# A nanobody against a Bdellovibrio STAS domain protein

On this STAS domain-containing protein from Bdellovibrio, the nanobody covers an exposed β-strand and the loops beside it. CDR3 runs along the strand, pairing backbone to backbone, while CDR2 and the framework meet the surrounding surface.

Target sequence: MSVKVDHVILKDQNLARVSLAGLLENDEKALTELAIPAALDLHLHLEQLRGINSLGVRAFVNWSSKLKNPKIMIHDAPKAFVDQINMVDGFLPPQTRMRSFFVPYYSEATGEETQVQFTIGINFYLYEGQWKFSFPEVHDSRGNLMSVDIQPERYFRFLNKMK

Starting nanobody: QVQLVESGGGSVQAGGSLRLSCAASGYTASDYPTGWFRQAPGKEREGVAALYPKAGKTYYADSVKGRFTVSLDNAKNTVYLQMNSLKPEDTALYYCAALLRSSGGSRSGIEKLYWGQGTQVTVSA

Residues are numbered sequentially along each chain, without an antibody numbering scheme. All structures and binding effects here are computed estimates that experiments would have to confirm. Each design makes replacements in the incumbent, the best nanobody so far, and is compared with it.

## CDR3 along the target strand

The first design, R101K/L113P, brings a large predicted loss. In the incumbent, Arg101 hydrogen-bonds to the backbone of target His139, while Leu113 makes a backbone hydrogen bond to target Gln117 and rests against target Thr119. The variant has no reliable pose. Lysine keeps the positive charge, whereas proline lacks an amide hydrogen and fits strands poorly, making it the likelier culprit.

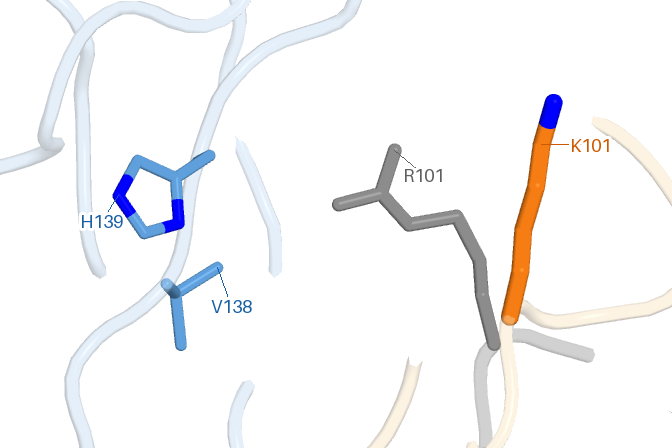
R101K near target Val138 and His139, laid onto the incumbent's pose, with the old side chain gray, the new one orange and target residues blue. In every panel, a dashed line is a polar contact in that particular model; the description keeps to bonds found in a majority of the models.

With R101L/R107Y, predicted binding is much weaker, and no dependable binding mode emerges. Leucine has no polar tip to inherit Arg101's bond to target His139. Binder Arg107 pairs with target Glu113 through its backbone, which tyrosine could in principle also do, although the change removes another positive charge near an acidic surface.

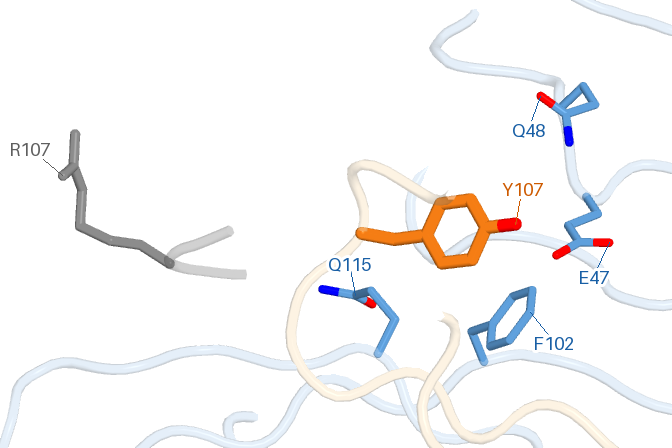
R107Y laid onto the incumbent's pose, near target Glu47, Gln48, Phe102 and Gln115.

Y59N/L99F is predicted to weaken binding. Binder Tyr59 only grazes target Ser134, and binder Leu99 lies against target Pro136. A rigid phenyl ring may crowd the space beside that proline, but the variant's placement is uncertain and losing the tyrosine could also matter.

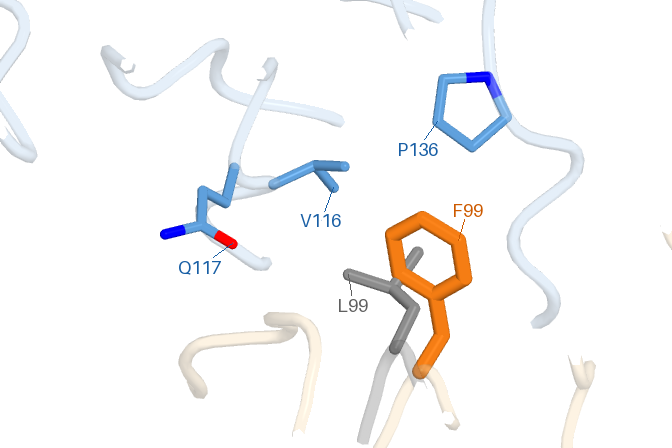
L99F with target Val116, Gln117 and Pro136.

A55Q/G109S gives a predicted gain. In CDR2, Ala55 hardly reaches target Glu137, while the longer glutamine packs against target His139. In CDR3, Ser109 keeps glycine's backbone pairing with target Glu113 and Gln115, and its hydroxyl can now supply the hydrogen bond to target Thr114. Binder Lys112 stops packing against target Glu47. Either replacement could be responsible for the gain, and both enter the incumbent.

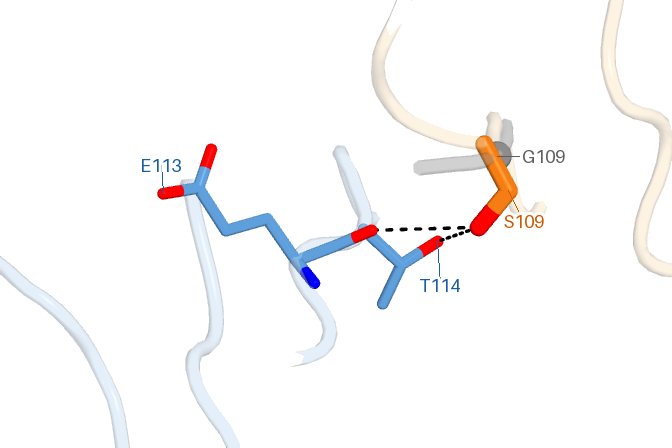
G109S beside target Glu113 and Thr114.

## The loop around target His139 and the adjoining strand

Predicted binding falls sharply with K57N/R101Q. Binder Lys57 is now only in marginal contact with target Glu137, and Arg101 still bonds to the His139 backbone. Both new amides can donate hydrogen bonds, but they are shorter and uncharged. The model finds no convincing pose, suggesting that polarity alone does not suffice beside this acidic loop.

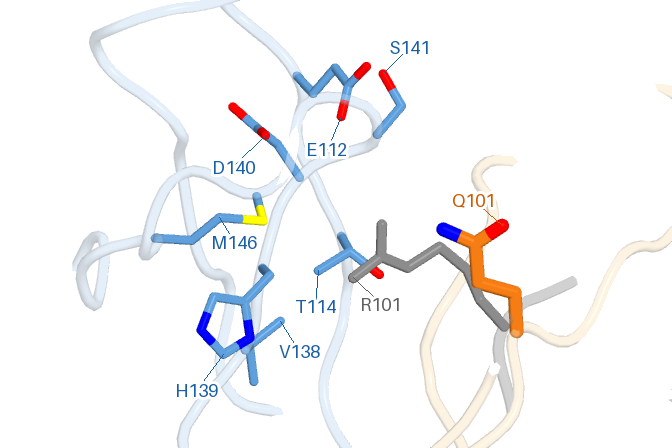
R101Q laid onto the incumbent's pose, among target Thr114, Val138, His139 and Asp140.

R101H/S108N also produces a large predicted loss, with no trustworthy placement. Histidine is short and mostly neutral, so it may fail to span arginine's distance to the backbone of target His139. Asparagine adds bulk where binder Ser108 touches target Glu113, and its share of the loss is unknown.

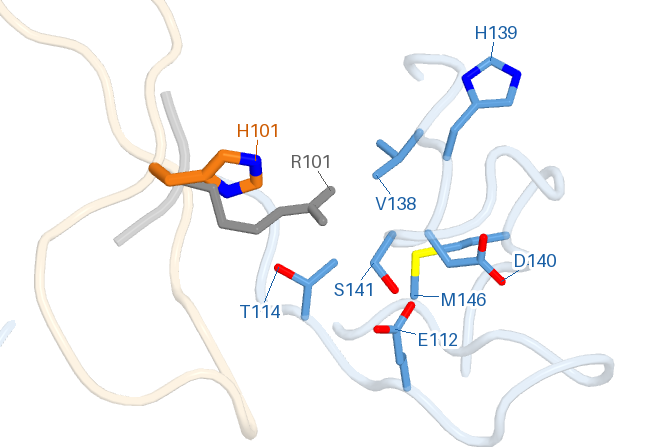
R101H with target Thr114, Val138, His139 and Asp140.

For S109D/I110D, predicted binding is far weaker. In the incumbent, Ser109 pairs with the target strand and bonds to its Thr114, and Ile110 packs against target Phe102. The variant cannot be placed with confidence. Adjacent carboxylates may be repelled by target Glu112 and Glu113, and aspartate is also a poor strand former.

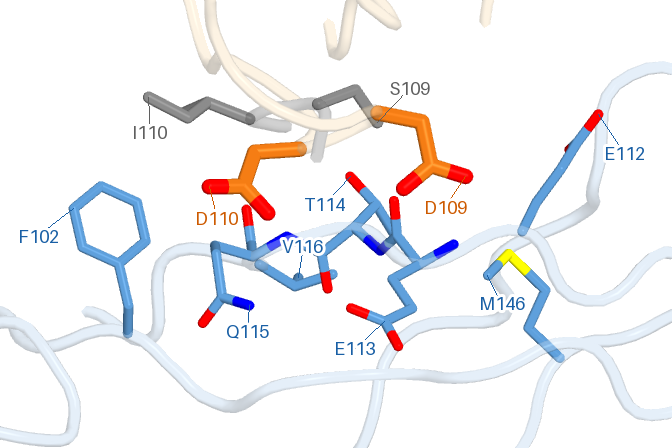
S109D/I110D laid onto the incumbent's pose, near target Phe102, Glu112, Glu113, Thr114 and Gln115.

Y59D/R101G is predicted to weaken binding greatly, leaving no well-defined complex. Binder Tyr59 hydrogen-bonds to target Glu137 in the incumbent, so aspartate puts a negative charge near an acid. Glycine removes the whole side chain that reaches target His139. Either change could account for the result.

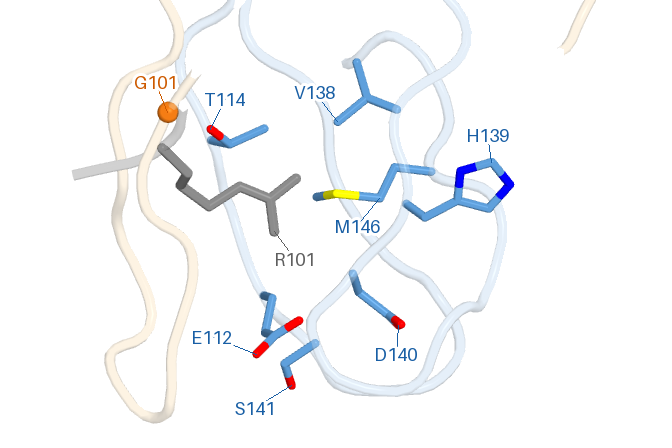
R101G with target Thr114, Val138, His139 and Asp140.

## CDR2 and the two ends of the strand pairing

With the single replacement Y52N, predicted binding is stronger. The incumbent's Tyr52 packs against target Glu137, whereas asparagine makes no lasting target contact, and binder Ser108 also loosens from target Glu113. The contacts do not explain the gain, though a smaller side chain might let CDR2 settle more easily. Asn52 is carried forward.

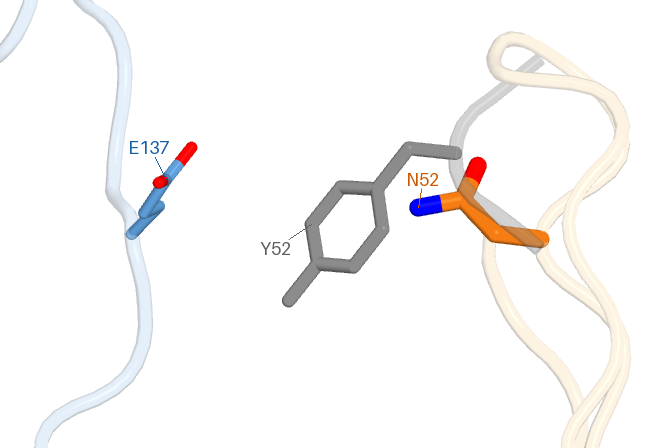
Y52N beside target Glu137.

S108R/S109N yields a predicted loss. Binder Arg108 forms a salt bridge with target Glu113, which serine only brushes. Asn109 keeps the backbone pairing but merely packs against target Thr114, where serine makes a hydrogen bond, and binder Arg107 loses its pairing with Glu113. The larger side chains may disturb this end of the strand more than the salt bridge repays.

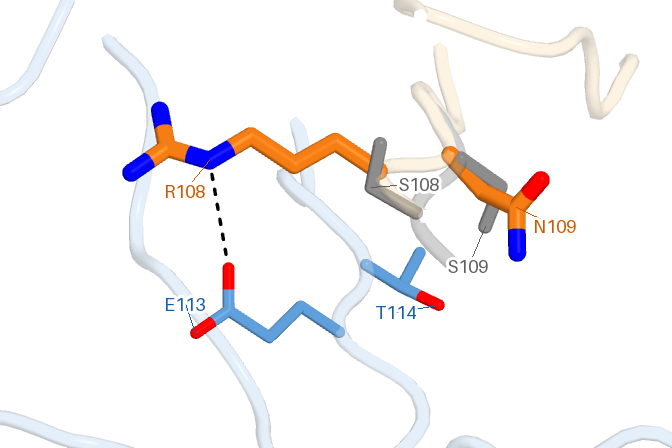
S108R/S109N with target Glu113 and Thr114.

The next design, R101M/E111N, is predicted to bind much more weakly. Binder Arg101 packs against target Thr114 and bonds to the His139 backbone, but methionine, long yet nonpolar, holds no steady contact. Binder Asn111 keeps glutamate's pairing with target Gln115 and Gln117 and its packing on Val116, and adds a hydrogen bond to Thr114. The pose shifts, and binder Arg107 and Ser109 unpair from target Glu113. Since position 111 retains its contacts, the lost arginine is the more plausible cause.

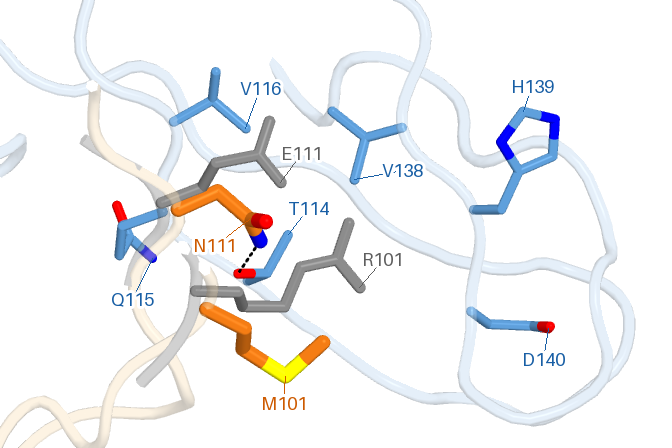
R101M/E111N with target Thr114, Gln115, Val116, Val138 and His139.

L99N/E111V delivers a large predicted gain. Binder Leu99 has no stable contact in the incumbent, whereas Asn99 hydrogen-bonds to target Asn123 and the Gln117 backbone and packs against Pro136. Binder Val111 preserves the strand pairing and touches target Val138 as well as Val116. Valine favors strands and suits these nonpolar neighbors better than a carboxylate does.

The pose shifts, bringing binder Pro33 against target Ile122 and Pro136, and binder Phe37 against target Thr119. Pairing with target Glu113 is lost here too, so it appears dispensable. The two replacements cannot be credited separately, and both join the incumbent.

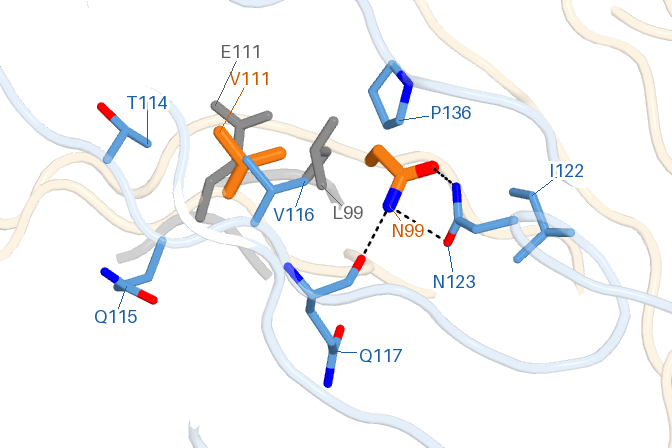
L99N/E111V with target Gln115, Val116, Gln117, Asn123 and Pro136.

## Side chains along the strand and its flanking loops

A large predicted loss follows G35A/R101N, for which no pose is credible. Binder Arg101 now hydrogen-bonds to target Thr114 as well as the His139 backbone, a span that asparagine is probably too short to cover. Binder Gly35 lies just within reach of target Ile122, where an added methyl group might also interfere.

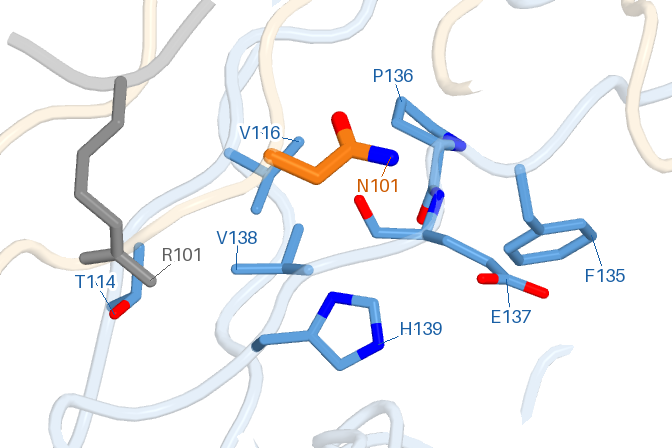
R101N laid onto the incumbent's pose, near target Thr114, Val116, Val138 and His139.

The reversion S109G leaves predicted binding essentially unchanged. Serine bonds to target Thr114 and pairs with Gln115, while glycine only skims Thr114. Elsewhere, binder Arg107 gains contact with target Ser141, and binder Lys57 leaves target Ser134. Either small residue seems acceptable in this background, and the incumbent keeps serine.

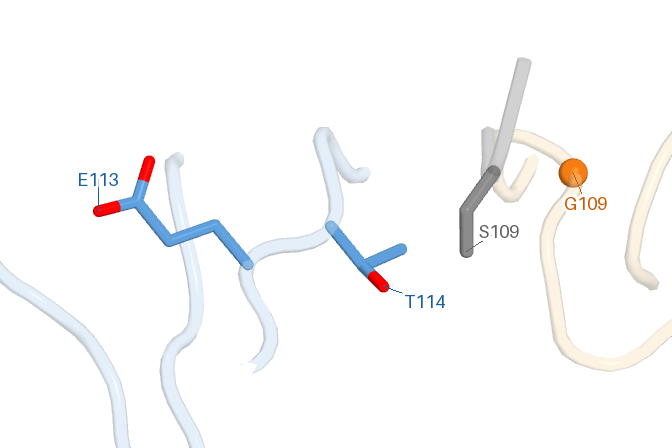
S109G beside target Glu113 and Thr114.

Q55A likewise makes little predicted difference. Binder Gln55 now packs against target Phe135 and hydrogen-bonds to its backbone. Alanine does neither, and binder Phe37 loses contact with target Thr119. Neither member of the A55Q/G109S pair is thus individually needed at this stage, although the incumbent retains both.

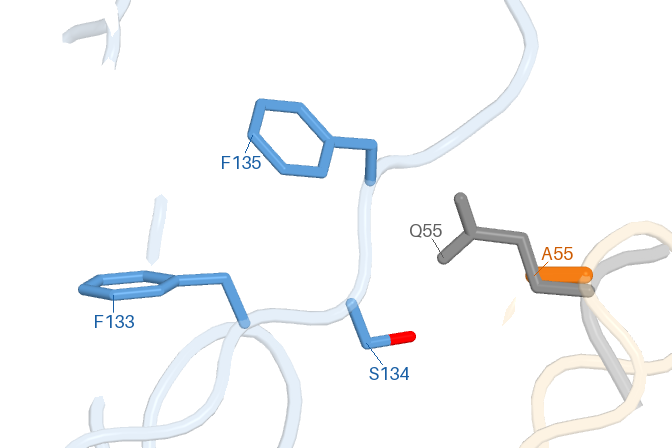
Q55A with target Phe133, Ser134 and Phe135.

Predicted binding holds steady with I110S. By now binder Ile110 sits only loosely near target Glu47, Phe102, Thr114 and Gln115. Serine packs against Gln115, while binder Ser109 loses its bond to Thr114 and Lys57 its contact with Ser134. A hydrophobic side chain appears unnecessary here, but the replacement offers no advantage and is not kept.

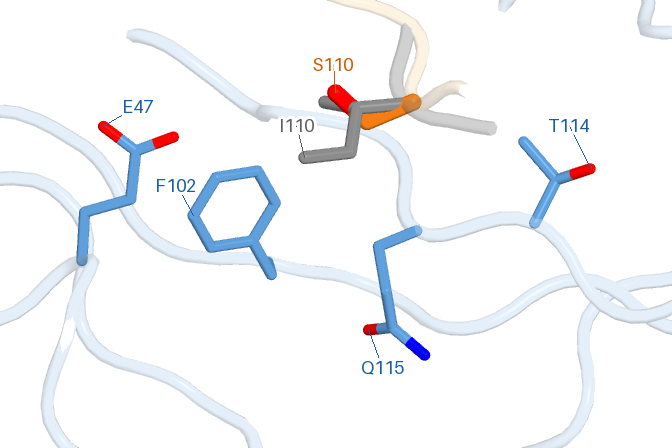
I110S among target Glu47, Phe102, Thr114 and Gln115.

For Q55G, the prediction is about level with the incumbent. Glycine gives up the contacts with target Phe135, and binder Lys57 and Ser109 again slip from target Ser134 and Thr114. As with alanine, the glutamine's interactions seem to add little, perhaps because water can satisfy the same groups. The incumbent stands.

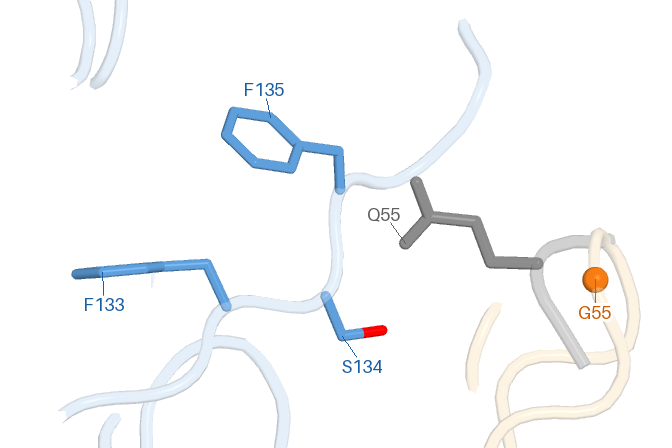
Q55G with target Phe133, Ser134 and Phe135.

R101K on its own is predicted to be neutral. Lysine loses arginine's hydrogen bond to target Thr114, but keeps the one to the His139 backbone and packs against Val138. Binder Arg107 and Ser109 pair with target Glu113 again, and Ile110 meets target Gln115. A long, positive hydrogen-bond donor therefore seems to be what matters. This also points to proline as the cause of the R101K/L113P loss, though the background has since changed. Arginine stays.

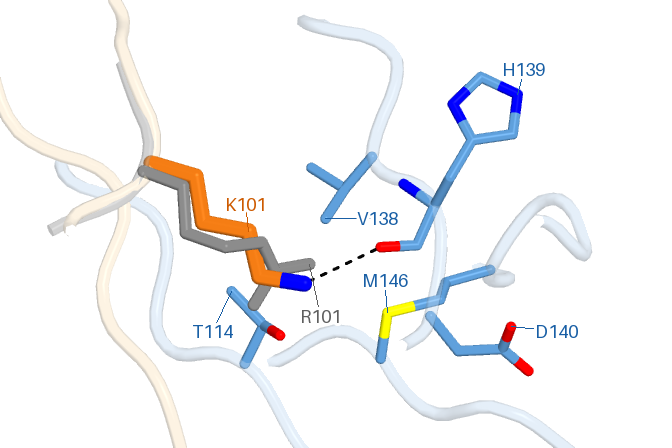
R101K with target Thr114, Val138, His139 and Asp140.

## The complete interface

The best design carries Y52N/A55Q/L99N/G109S/E111V. Its predicted binding is much stronger than that of the starting nanobody, and its interface is modelled with confidence.

Final nanobody: QVQLVESGGGSVQAGGSLRLSCAASGYTASDYPTGWFRQAPGKEREGVAALNPKQGKTYYADSVKGRFTVSLDNAKNTVYLQMNSLKPEDTALYYCAANLRSSGGSRSSIVKLYWGQGTQVTVSA

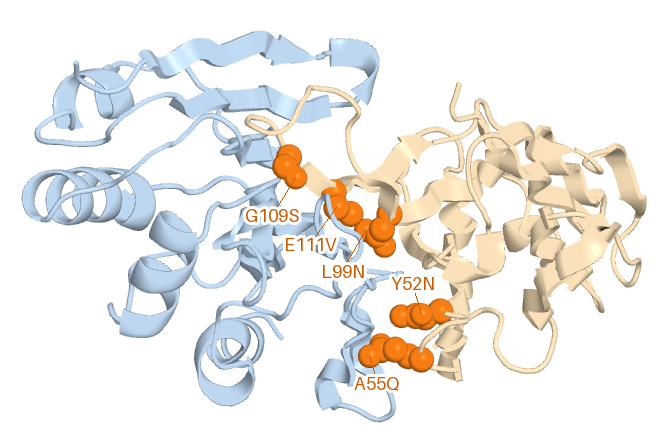
The whole final complex, with the target pale blue, the binder pale orange and side chains that differ from the start as orange spheres.

The predictions favor a CDR3 that pairs with target Gln115 and Gln117 through the backbone of binder residues 109, 111 and 113. Along this strand they favor serine or glycine at 109 and valine at 111, against target Val116 and Val138. They also favor asparagine at binder position 99, where it can bond to target Gln117 and Asn123, although the evidence for Asn99 and Val111 is joint. Binder position 101 appears to need arginine or lysine to reach the His139 backbone. Every design with another residue there suffers a large predicted loss, albeit always alongside a second replacement.

Around this core, binder Pro33, Phe37, Ala50 and Leu113 enclose target Ile122, and framework Glu44 forms salt bridges with target Lys71 and Arg99. In CDR2, asparagine is favored over tyrosine at 52, and in the final pose it bonds to target Ser134 and the Phe135 backbone. Binder positions 55 and 110 tolerate smaller side chains.

On the evidence of paired replacements, the predictions discourage proline at binder position 113, aspartates at 109 and 110, bulkier residues at 108 and 109, phenylalanine at 99 and the loss of Tyr59. Above all, they favor keeping the central strand pairing intact and a long, positively charged side chain directed at target His139.